# Fitting a helical minibinder to 5-hydroxyisourate hydrolase

This site on bacterial 5-hydroxyisourate hydrolase mixes nonpolar side chains with charges, hydroxyls and exposed backbone. A binder must cover the greasy parts without leaving buried polar groups short of partners.

Target sequence: MKKFFAFVLVLFFSAAISAQKKELYQLSSHILDITTGKPAPDVVIRLEQLSENNTWSLVSRKTTDANGRVGDFLPYGEIRHQGTYKLVFETAPYFKRQQRDSFYPWIEVVFAISDNQHYHVPITVSPFGYATYKGN

Starting binder, 71 residues: SSSGMSREQLRRLIEEIRGAIELVERRIARAERRIERGEDPEEAREELAQALDILEMLQDSLPHLEEQLNQ

Predicted complex (target, then binder):
């Protein structure tokens, strides 16, 4: 049974790419379409930060790649990113392109960044529900 | 992380995730066979990597949702 070797090589390649982006960017996300079991490409994700006047300000607007990922939110540098953020997943147009109606016009996930560690905030989504958690 | 779903919605979502796991496991097995047989092996390796990422994400989602269902 030599399948273990091919499996290990693939995991190593994927992990190496992920590690490079974690060094450059503090926040990543990933969208999985539960009903297809596949990533959701071409989905707009907005990153917004809660400002001092208690309003949301747009920080960045990106689109998921072919693997359903955005890996380049919040570039590391001289600017610190601690604060309260939300990711706004514009999922309804994605479902509509597949001729499916979603209960959600979009999905918001609010979280805090409290240190300089990398944050991964993924979502699994169907037209009727979603799950999120703090990833690694 | 919880969305405030009803118990019925939560049960349905868990069932959808379990079904997706089965589909993804089949895709993993297919990609592994293609790699072993040398059938478009670079494409098959990319498909395997994607499927393994998806499987991990699905599996990571379940314990939280199952905990919510059982309170």
């Amino acid at each position: 049974m030599k399948k273990f070797f091919a499996f290990v090589l693939v995991l190593f390649f994927s992990a190496a790419i992920s590690a490079q982006k974690k060094e450059l960017y503090q926040l990543s996300s990933h969208i999985l379409d539960i009903t297809t079991g596949k990533p959701a490409p071409d989905v707009v994700i907005r990153l917004e930060q809660l400002s001092e006047n208690n309003t949301w300000s747009l920080v960045s607007r990106k689109t998921t790649d072919a693997n359903g990922r955005v890996g380049d939110f919040l570039p590391y540098g001289e600017i610190r990113h601690q604060g309260t953020y939300k990711l706004v997943f514009e999922t309804a147009p994605y479902f509509k392109r597949q001729q499916r109606d979603s209960f959600y016009p979009w999905i918001e996930v609010v979280f805090a960044i409290s240190d300089n560690q990398h944050y991964h905030v993924p979502i699994t989504v169907s037209p009727f529900g979603y799950a999120t958690y703090k990833g690694n | 992380s919880s969305s405030g779903m009803s118990r019925e919605q939560l049960r349905r979502l868990i069932e959808e995730i379990r079904g997706a796991i089965e589909l993804v496991e089949r895709r993993i097995a297919r990609a592994e066979r293609r790699i072993e047989r040398g059938e478009d092996p670079e494409e098959a390796r990319e498909e395997l990597a994607q499927a393994l990422d998806i499987l991990e994400m699905l599996q990571d989602s379940l314990p939280h949702l199952e905990e919510q269902l059982n309170q």

All structures here are modeled, so every effect on binding is a prediction rather than a measurement. Each mutant is compared with the parent sequence, the best design so far, which is replaced only when a mutant scores above it.

## Ser1His/Ala49Glu

Q: Binder Ser1 grazes target Thr132, and binder Ala49 grazes target Val10. Do larger side chains matter here?

A: The pair is predicted to be harmless, with no clear gain. His1 makes a backbone hydrogen bond to target Thr132, while Glu49 only brushes target Ser14.

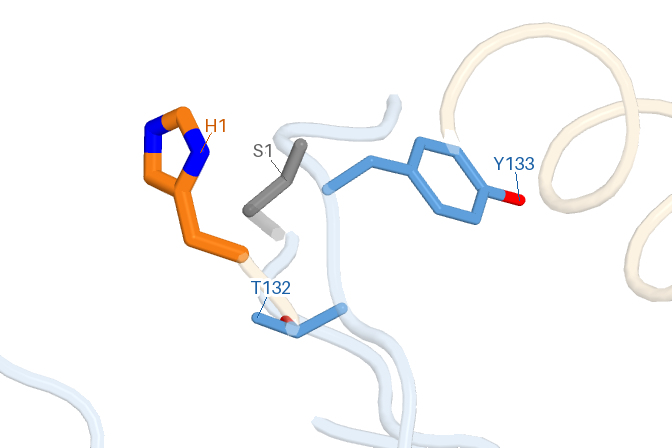
Ser1His near target Thr132 and Tyr133, with the old side chain gray, the new one orange and target residues blue. These views use one predicted model apiece and draw its polar contacts as dashes; only those that persist from model to model count as bonds in the text.

## Gln50Thr/Asp53Trp

Q: In the binder's second helix, Gln50 rests on target Pro39 and Asp53 forms a salt bridge with target Arg69. How do threonine and tryptophan fare?

A: The mutant scores below the parent sequence and cannot be placed reliably. Losing the charge pair is a plausible cause, though neither change is isolated.

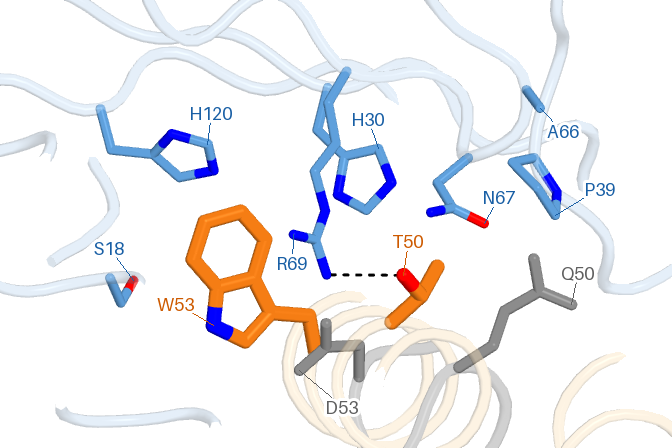
Gln50Thr/Asp53Trp near target Pro39, Ala66 and Arg69.

## Leu65Ala

Q: Leu65, late in the binder's second helix, lies against target Ala131. What does trimming it do?

A: The change is predicted to be helpful and is kept. Ala65 has no lasting target contact, but binder Leu13 now reaches Ala131, suggesting that the larger residue was in the way.

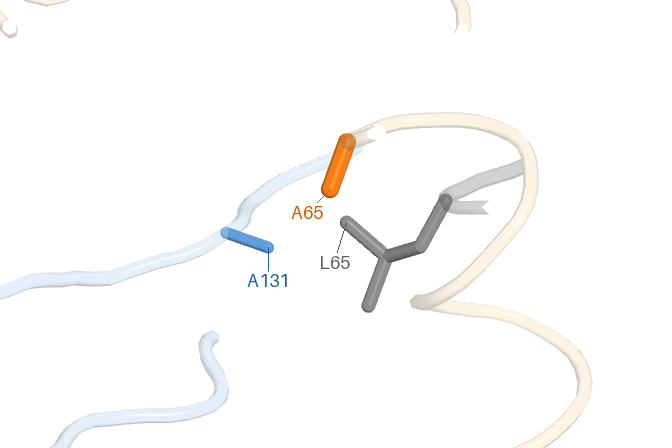
Leu65Ala beside target Ala131.

## Ser2Asn/Ser61Gln

Q: Binder Ser2 has no regular partner, while Ser61 in the second helix skims target Thr124, Ala131 and Tyr133. What if both become amides?

A: This mutant is far inferior by the score. Its placement is uncertain, and this pair alone cannot show which change is responsible.

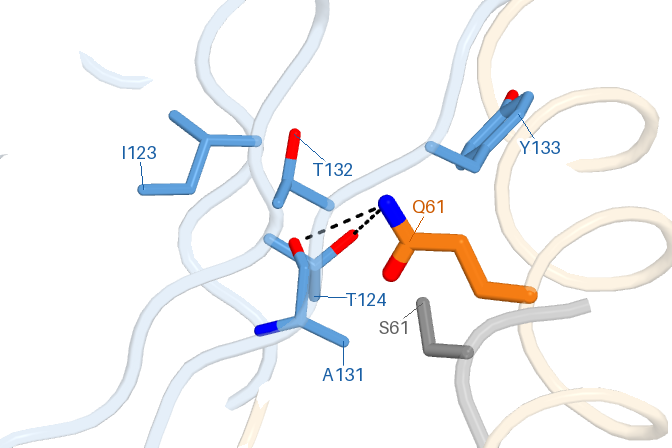
Ser61Gln near target Thr124, Ala131 and Tyr133.

## Met57Phe/Ser61Gln

Q: Binder Met57 nestles against target His30, Leu32, Ile123 and Thr124, one turn from the lightly engaged binder Ser61. What follows from enlarging both?

A: The pair is predicted to be very harmful. No dependable binding geometry emerges, perhaps because the added bulk crowds this face of the helix.

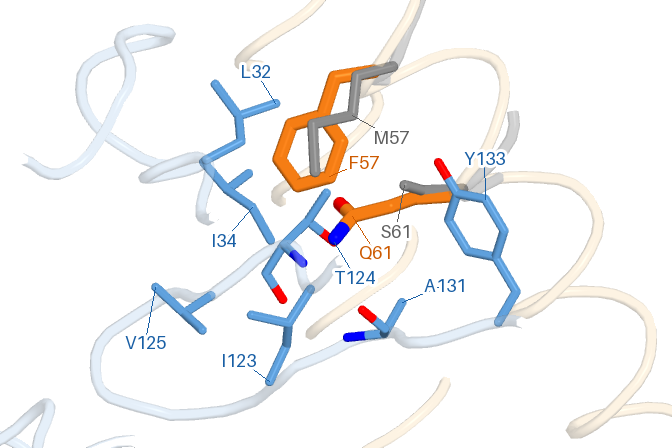
Met57Phe/Ser61Gln laid onto the earlier pose, near target Leu32, Thr124 and Tyr133.

## Leu13Phe/Gln50Phe

Q: Leu13 in the binder's first helix contacts target Gly129, Tyr130 and Ala131, while binder Gln50 now just grazes target Pro39. Do phenylalanines suit these spots?

A: The mutant is inferior by the score, with no trustworthy pose. Either rigid ring might fit poorly.

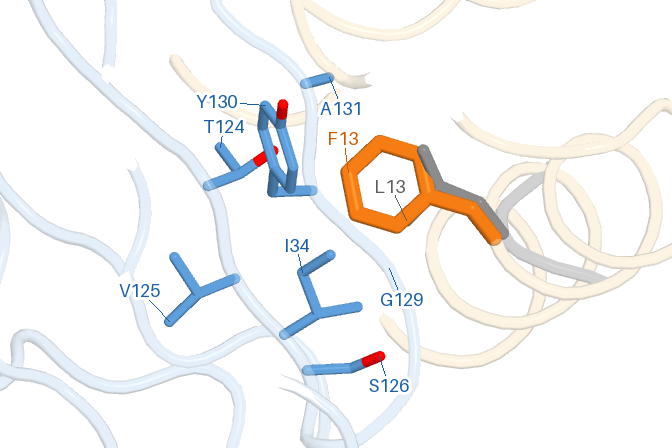
Leu13Phe laid onto the earlier pose, near target Gly129, Tyr130 and Ala131.

## Met57Tyr/His64Ser

Q: Binder Met57 covers the patch around target Leu32, and binder His64 leans on target Tyr133. What do tyrosine and serine do in their places?

A: The mutant scores far below the parent sequence, and its contacts are unresolved. A buried tyrosine hydroxyl or lost packing against Tyr133 could be responsible.

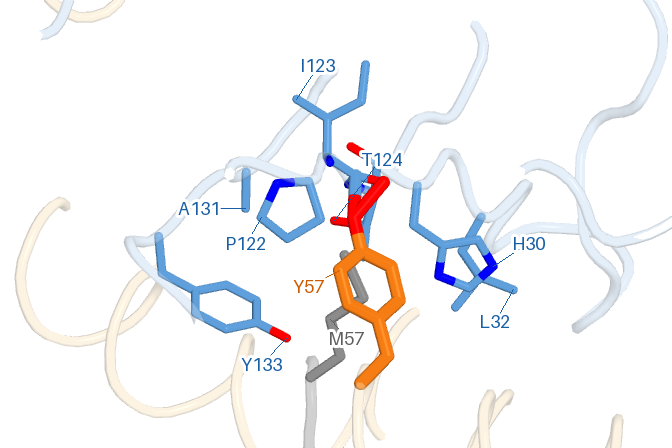
Met57Tyr near target His30, Leu32, Pro122 and Tyr133.

## Ser61Gln

Q: Binder Ser61 lightly touches target Thr124, Ala131 and Tyr133. How does glutamine fare alone?

A: It is predicted to be very harmful, leaving no convincing pose. This change could account for both earlier losses that included it. The longer side chain may lack room in this parent sequence.

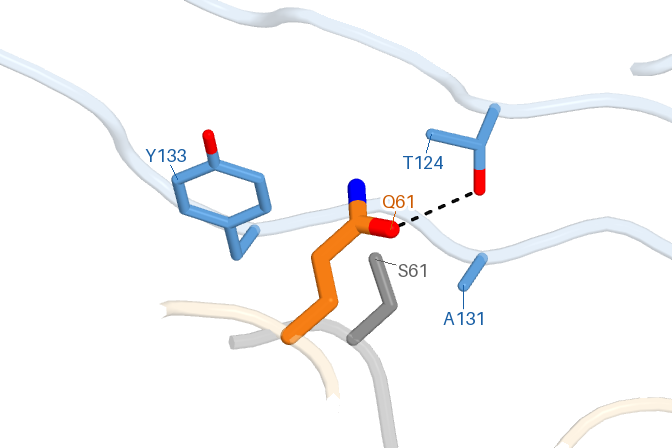
Ser61Gln beside target Thr124, Ala131 and Tyr133.

## Leu13Tyr

Q: Binder Leu13 sits against target Gly129, Tyr130 and Ala131. What does a ring bearing a hydroxyl do?

A: The change is predicted to be neutral and is not kept. Tyr13 adds packing with target Ile34 and Thr124 and hydrogen bonds to Thr124 and the Val125 backbone. However, binder Glu16 loses its hydrogen bond to target Ser126, and binder Met57 leaves Thr124, so gains and losses may cancel.

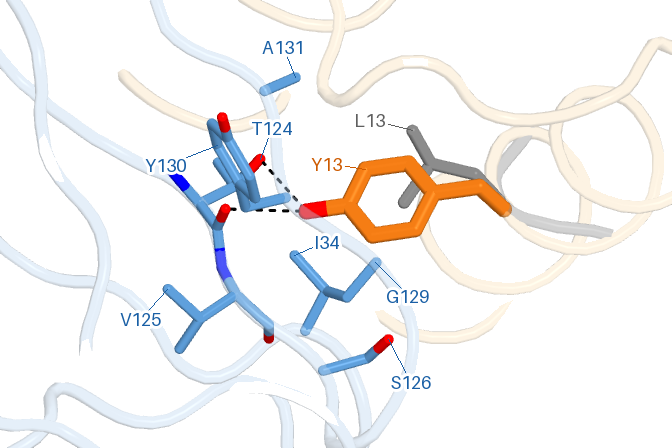
Leu13Tyr near target Ile34, Thr124 and Val125, with the old binder laid onto the new pose.

## Met5Glu/Arg12Phe

Q: Met5, in the binder's opening loop, lies against target Gly129, and Arg12 in its first helix rests on target Phe128. How do glutamate and phenylalanine compare?

A: The mutant scores far below the parent sequence, and its position on the target is uncertain. A charge in place of the nonpolar methionine, or a rigid ring in place of the flexible arginine, could upset the packing, but neither change is tested alone.

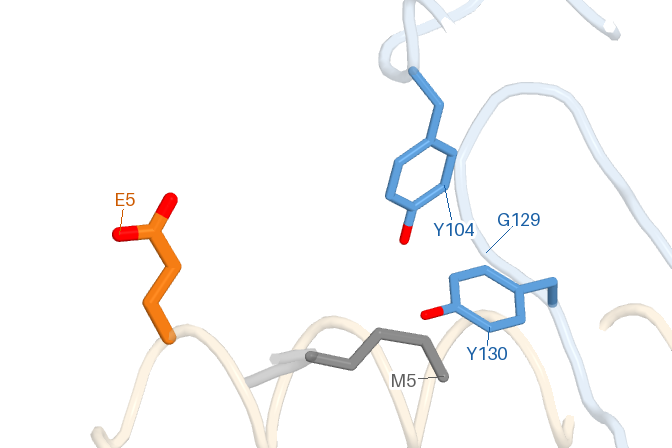
Met5Glu laid onto the earlier pose, near target Tyr104, Gly129 and Tyr130.

## Ile54Ser/Ser61Gln

Q: Ile54 in the binder's second helix presses on target Leu32, Gly37, Lys38 and Pro39. What if it shrinks while binder Ser61, skimming target Thr124 and Tyr133, grows?

A: The mutant scores above the parent sequence, and both changes are kept. Ser54 hydrogen-bonds to the target Gly37 backbone, while Gln61 hydrogen-bonds to Thr124 and lies against Tyr133. Since Ser61Gln alone is predicted to be harmful, the smaller residue at 54 probably lets the helix settle where glutamine fits.

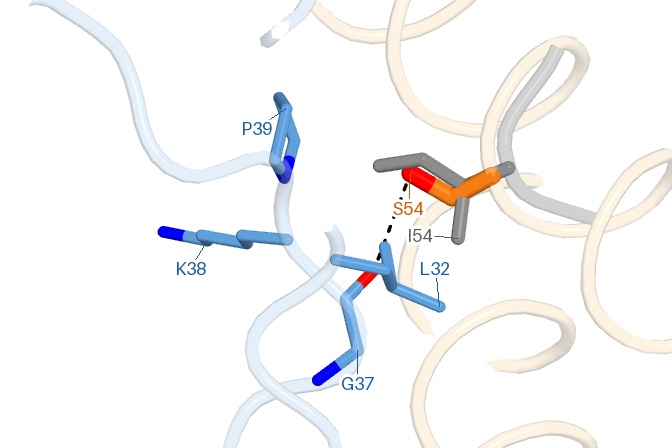
Ile54Ser near target Leu32, Gly37, Lys38 and Pro39, with the old binder laid onto the new pose.

## Arg27Lys/Asp53Glu

Q: Binder Arg27 hydrogen-bonds to the target Gly37 backbone and touches the like-charged target Lys38, while binder Asp53 pairs with target Arg69. How do swaps that preserve charge fare?

A: They are predicted to be very harmful together, and the binder has no clear placement. Reach and hydrogen-bond geometry seem to matter beyond charge at one or both positions.

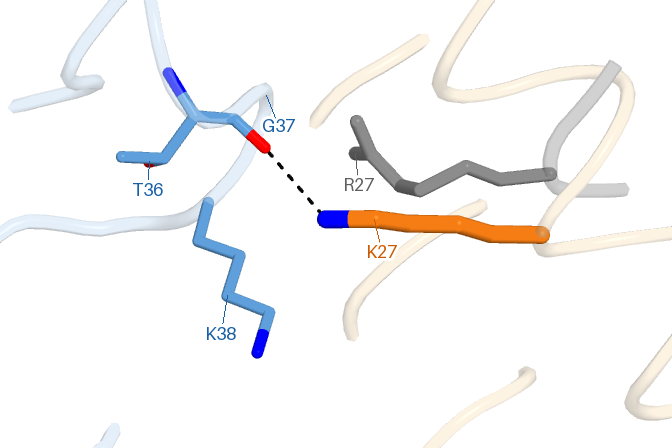
Arg27Lys beside target Thr36, Gly37 and Lys38.

## Ile17Leu

Q: Ile17 in the binder's first helix only brushes target Ile34. How does its isomer compare?

A: Leucine is inferior by the score, although it packs more fully against Ile34. The contacts do not explain this.

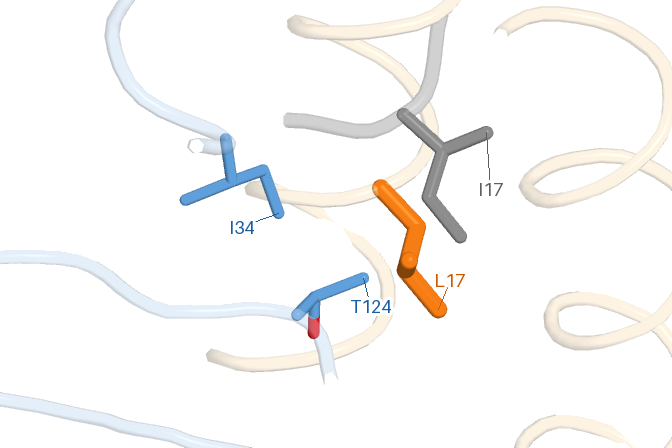
Ile17Leu near target Ile34 and Thr124.

## Ala20Gly

Q: Ala20 in the binder's first helix rests on target Ile34. What does removing its methyl group do?

A: The mutant scores far below the parent sequence and lacks a reliable pose. Glycine probably both leaves a gap and loosens the helix.

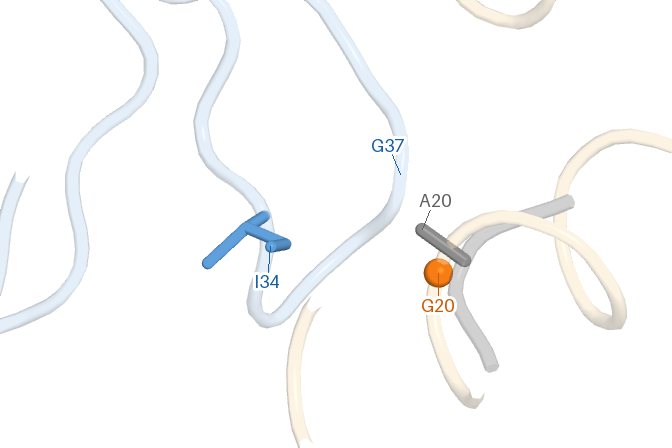
Ala20Gly near target Ile34 and Gly37.

## Glu46Arg/Met57Phe

Q: In the binder's second helix, Glu46 has no lasting target partner, while Met57 contacts target His30, Leu32, Pro122 and Ile123. What do arginine and phenylalanine bring?

A: The mutant is far superior by the score, and both changes are kept. Phe57 retains those contacts and adds target Thr124 and Tyr133, while Arg46 stays unengaged. The ring plausibly fills the patch better now that binder Ser54 is present, but the charge reversal may also contribute.

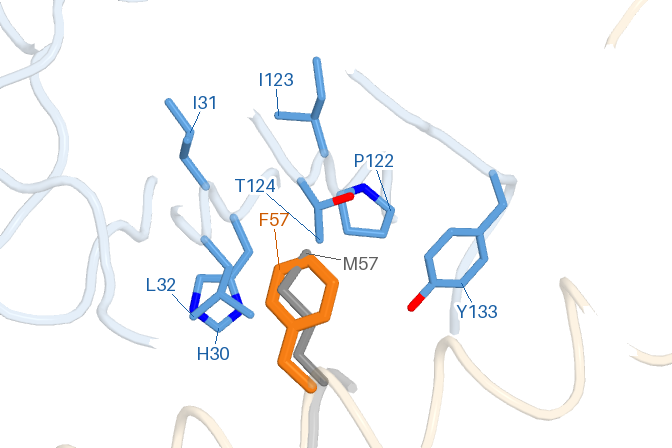
Met57Phe among target His30, Leu32, Pro122, Ile123, Thr124 and Tyr133.

## Leu13Tyr/Glu16Gly

Q: Binder Leu13 now rests on target Ala131, and binder Glu16 grazes target Ile34. What happens with tyrosine and glycine there?

A: The pair is predicted to be harmful. Tyr13 again hydrogen-bonds to target Thr124 and Val125, but binder Ser54 loses its bond to target Gly37. That loss, or a helix weakened by glycine, may outweigh the added contacts.

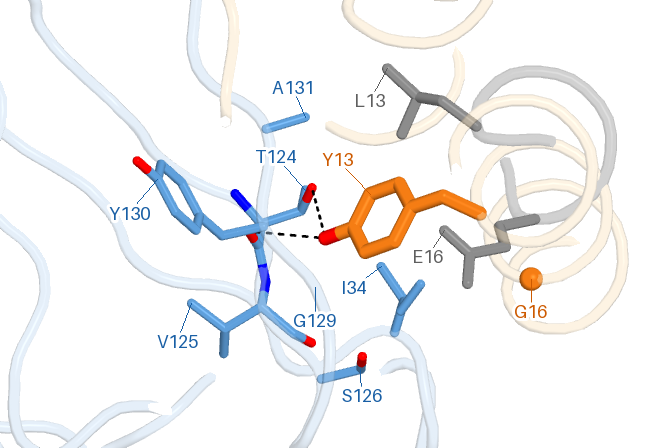
Leu13Tyr/Glu16Gly near target Ile34, Thr124, Val125 and Ala131.

## What this target wants

The best design carries Glu46Arg/Ile54Ser/Met57Phe/Ser61Gln/Leu65Ala. It scores far above the start, with a confidently modeled interface.

Final sequence: SSSGMSREQLRRLIEEIRGAIELVERRIARAERRIERGEDPEEARRELAQALDSLEFLQDQLPHAEEQLNQ

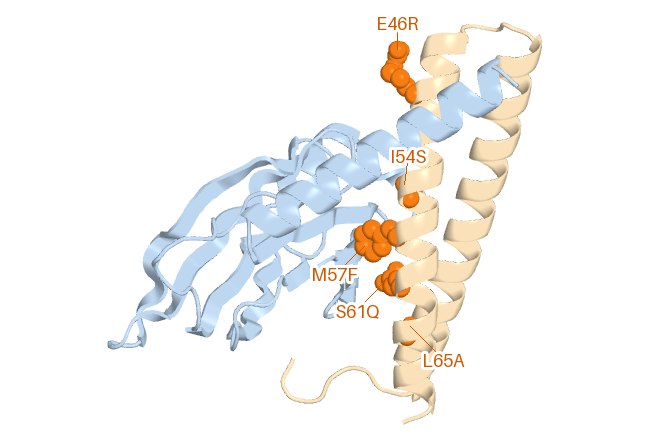
The final complex, with the target pale blue, the binder pale orange and changed side chains as orange spheres.

The predictions favor a nonpolar center, with binder Phe57 and Leu58 over target Leu32 and, alongside, binder Ala20 on target Ile34 and binder Leu13 on target Ala131. Around it they favor well-placed polar groups: binder Arg27 and Ser54 bonding to the target Gly37 backbone, binder Asp53 paired with target Arg69, and binder Gln61 bonding to target Thr124.

They also favor balancing bulk along the binder's second helix, with a small residue at 65 and glutamine at 61 only alongside serine at 54. They disfavor glycine at 20 and leucine at 17. Less certainly, because the changes came in pairs, they disfavor tyrosine at 57 and replacing binder Met5, Arg12, Arg27 or Asp53.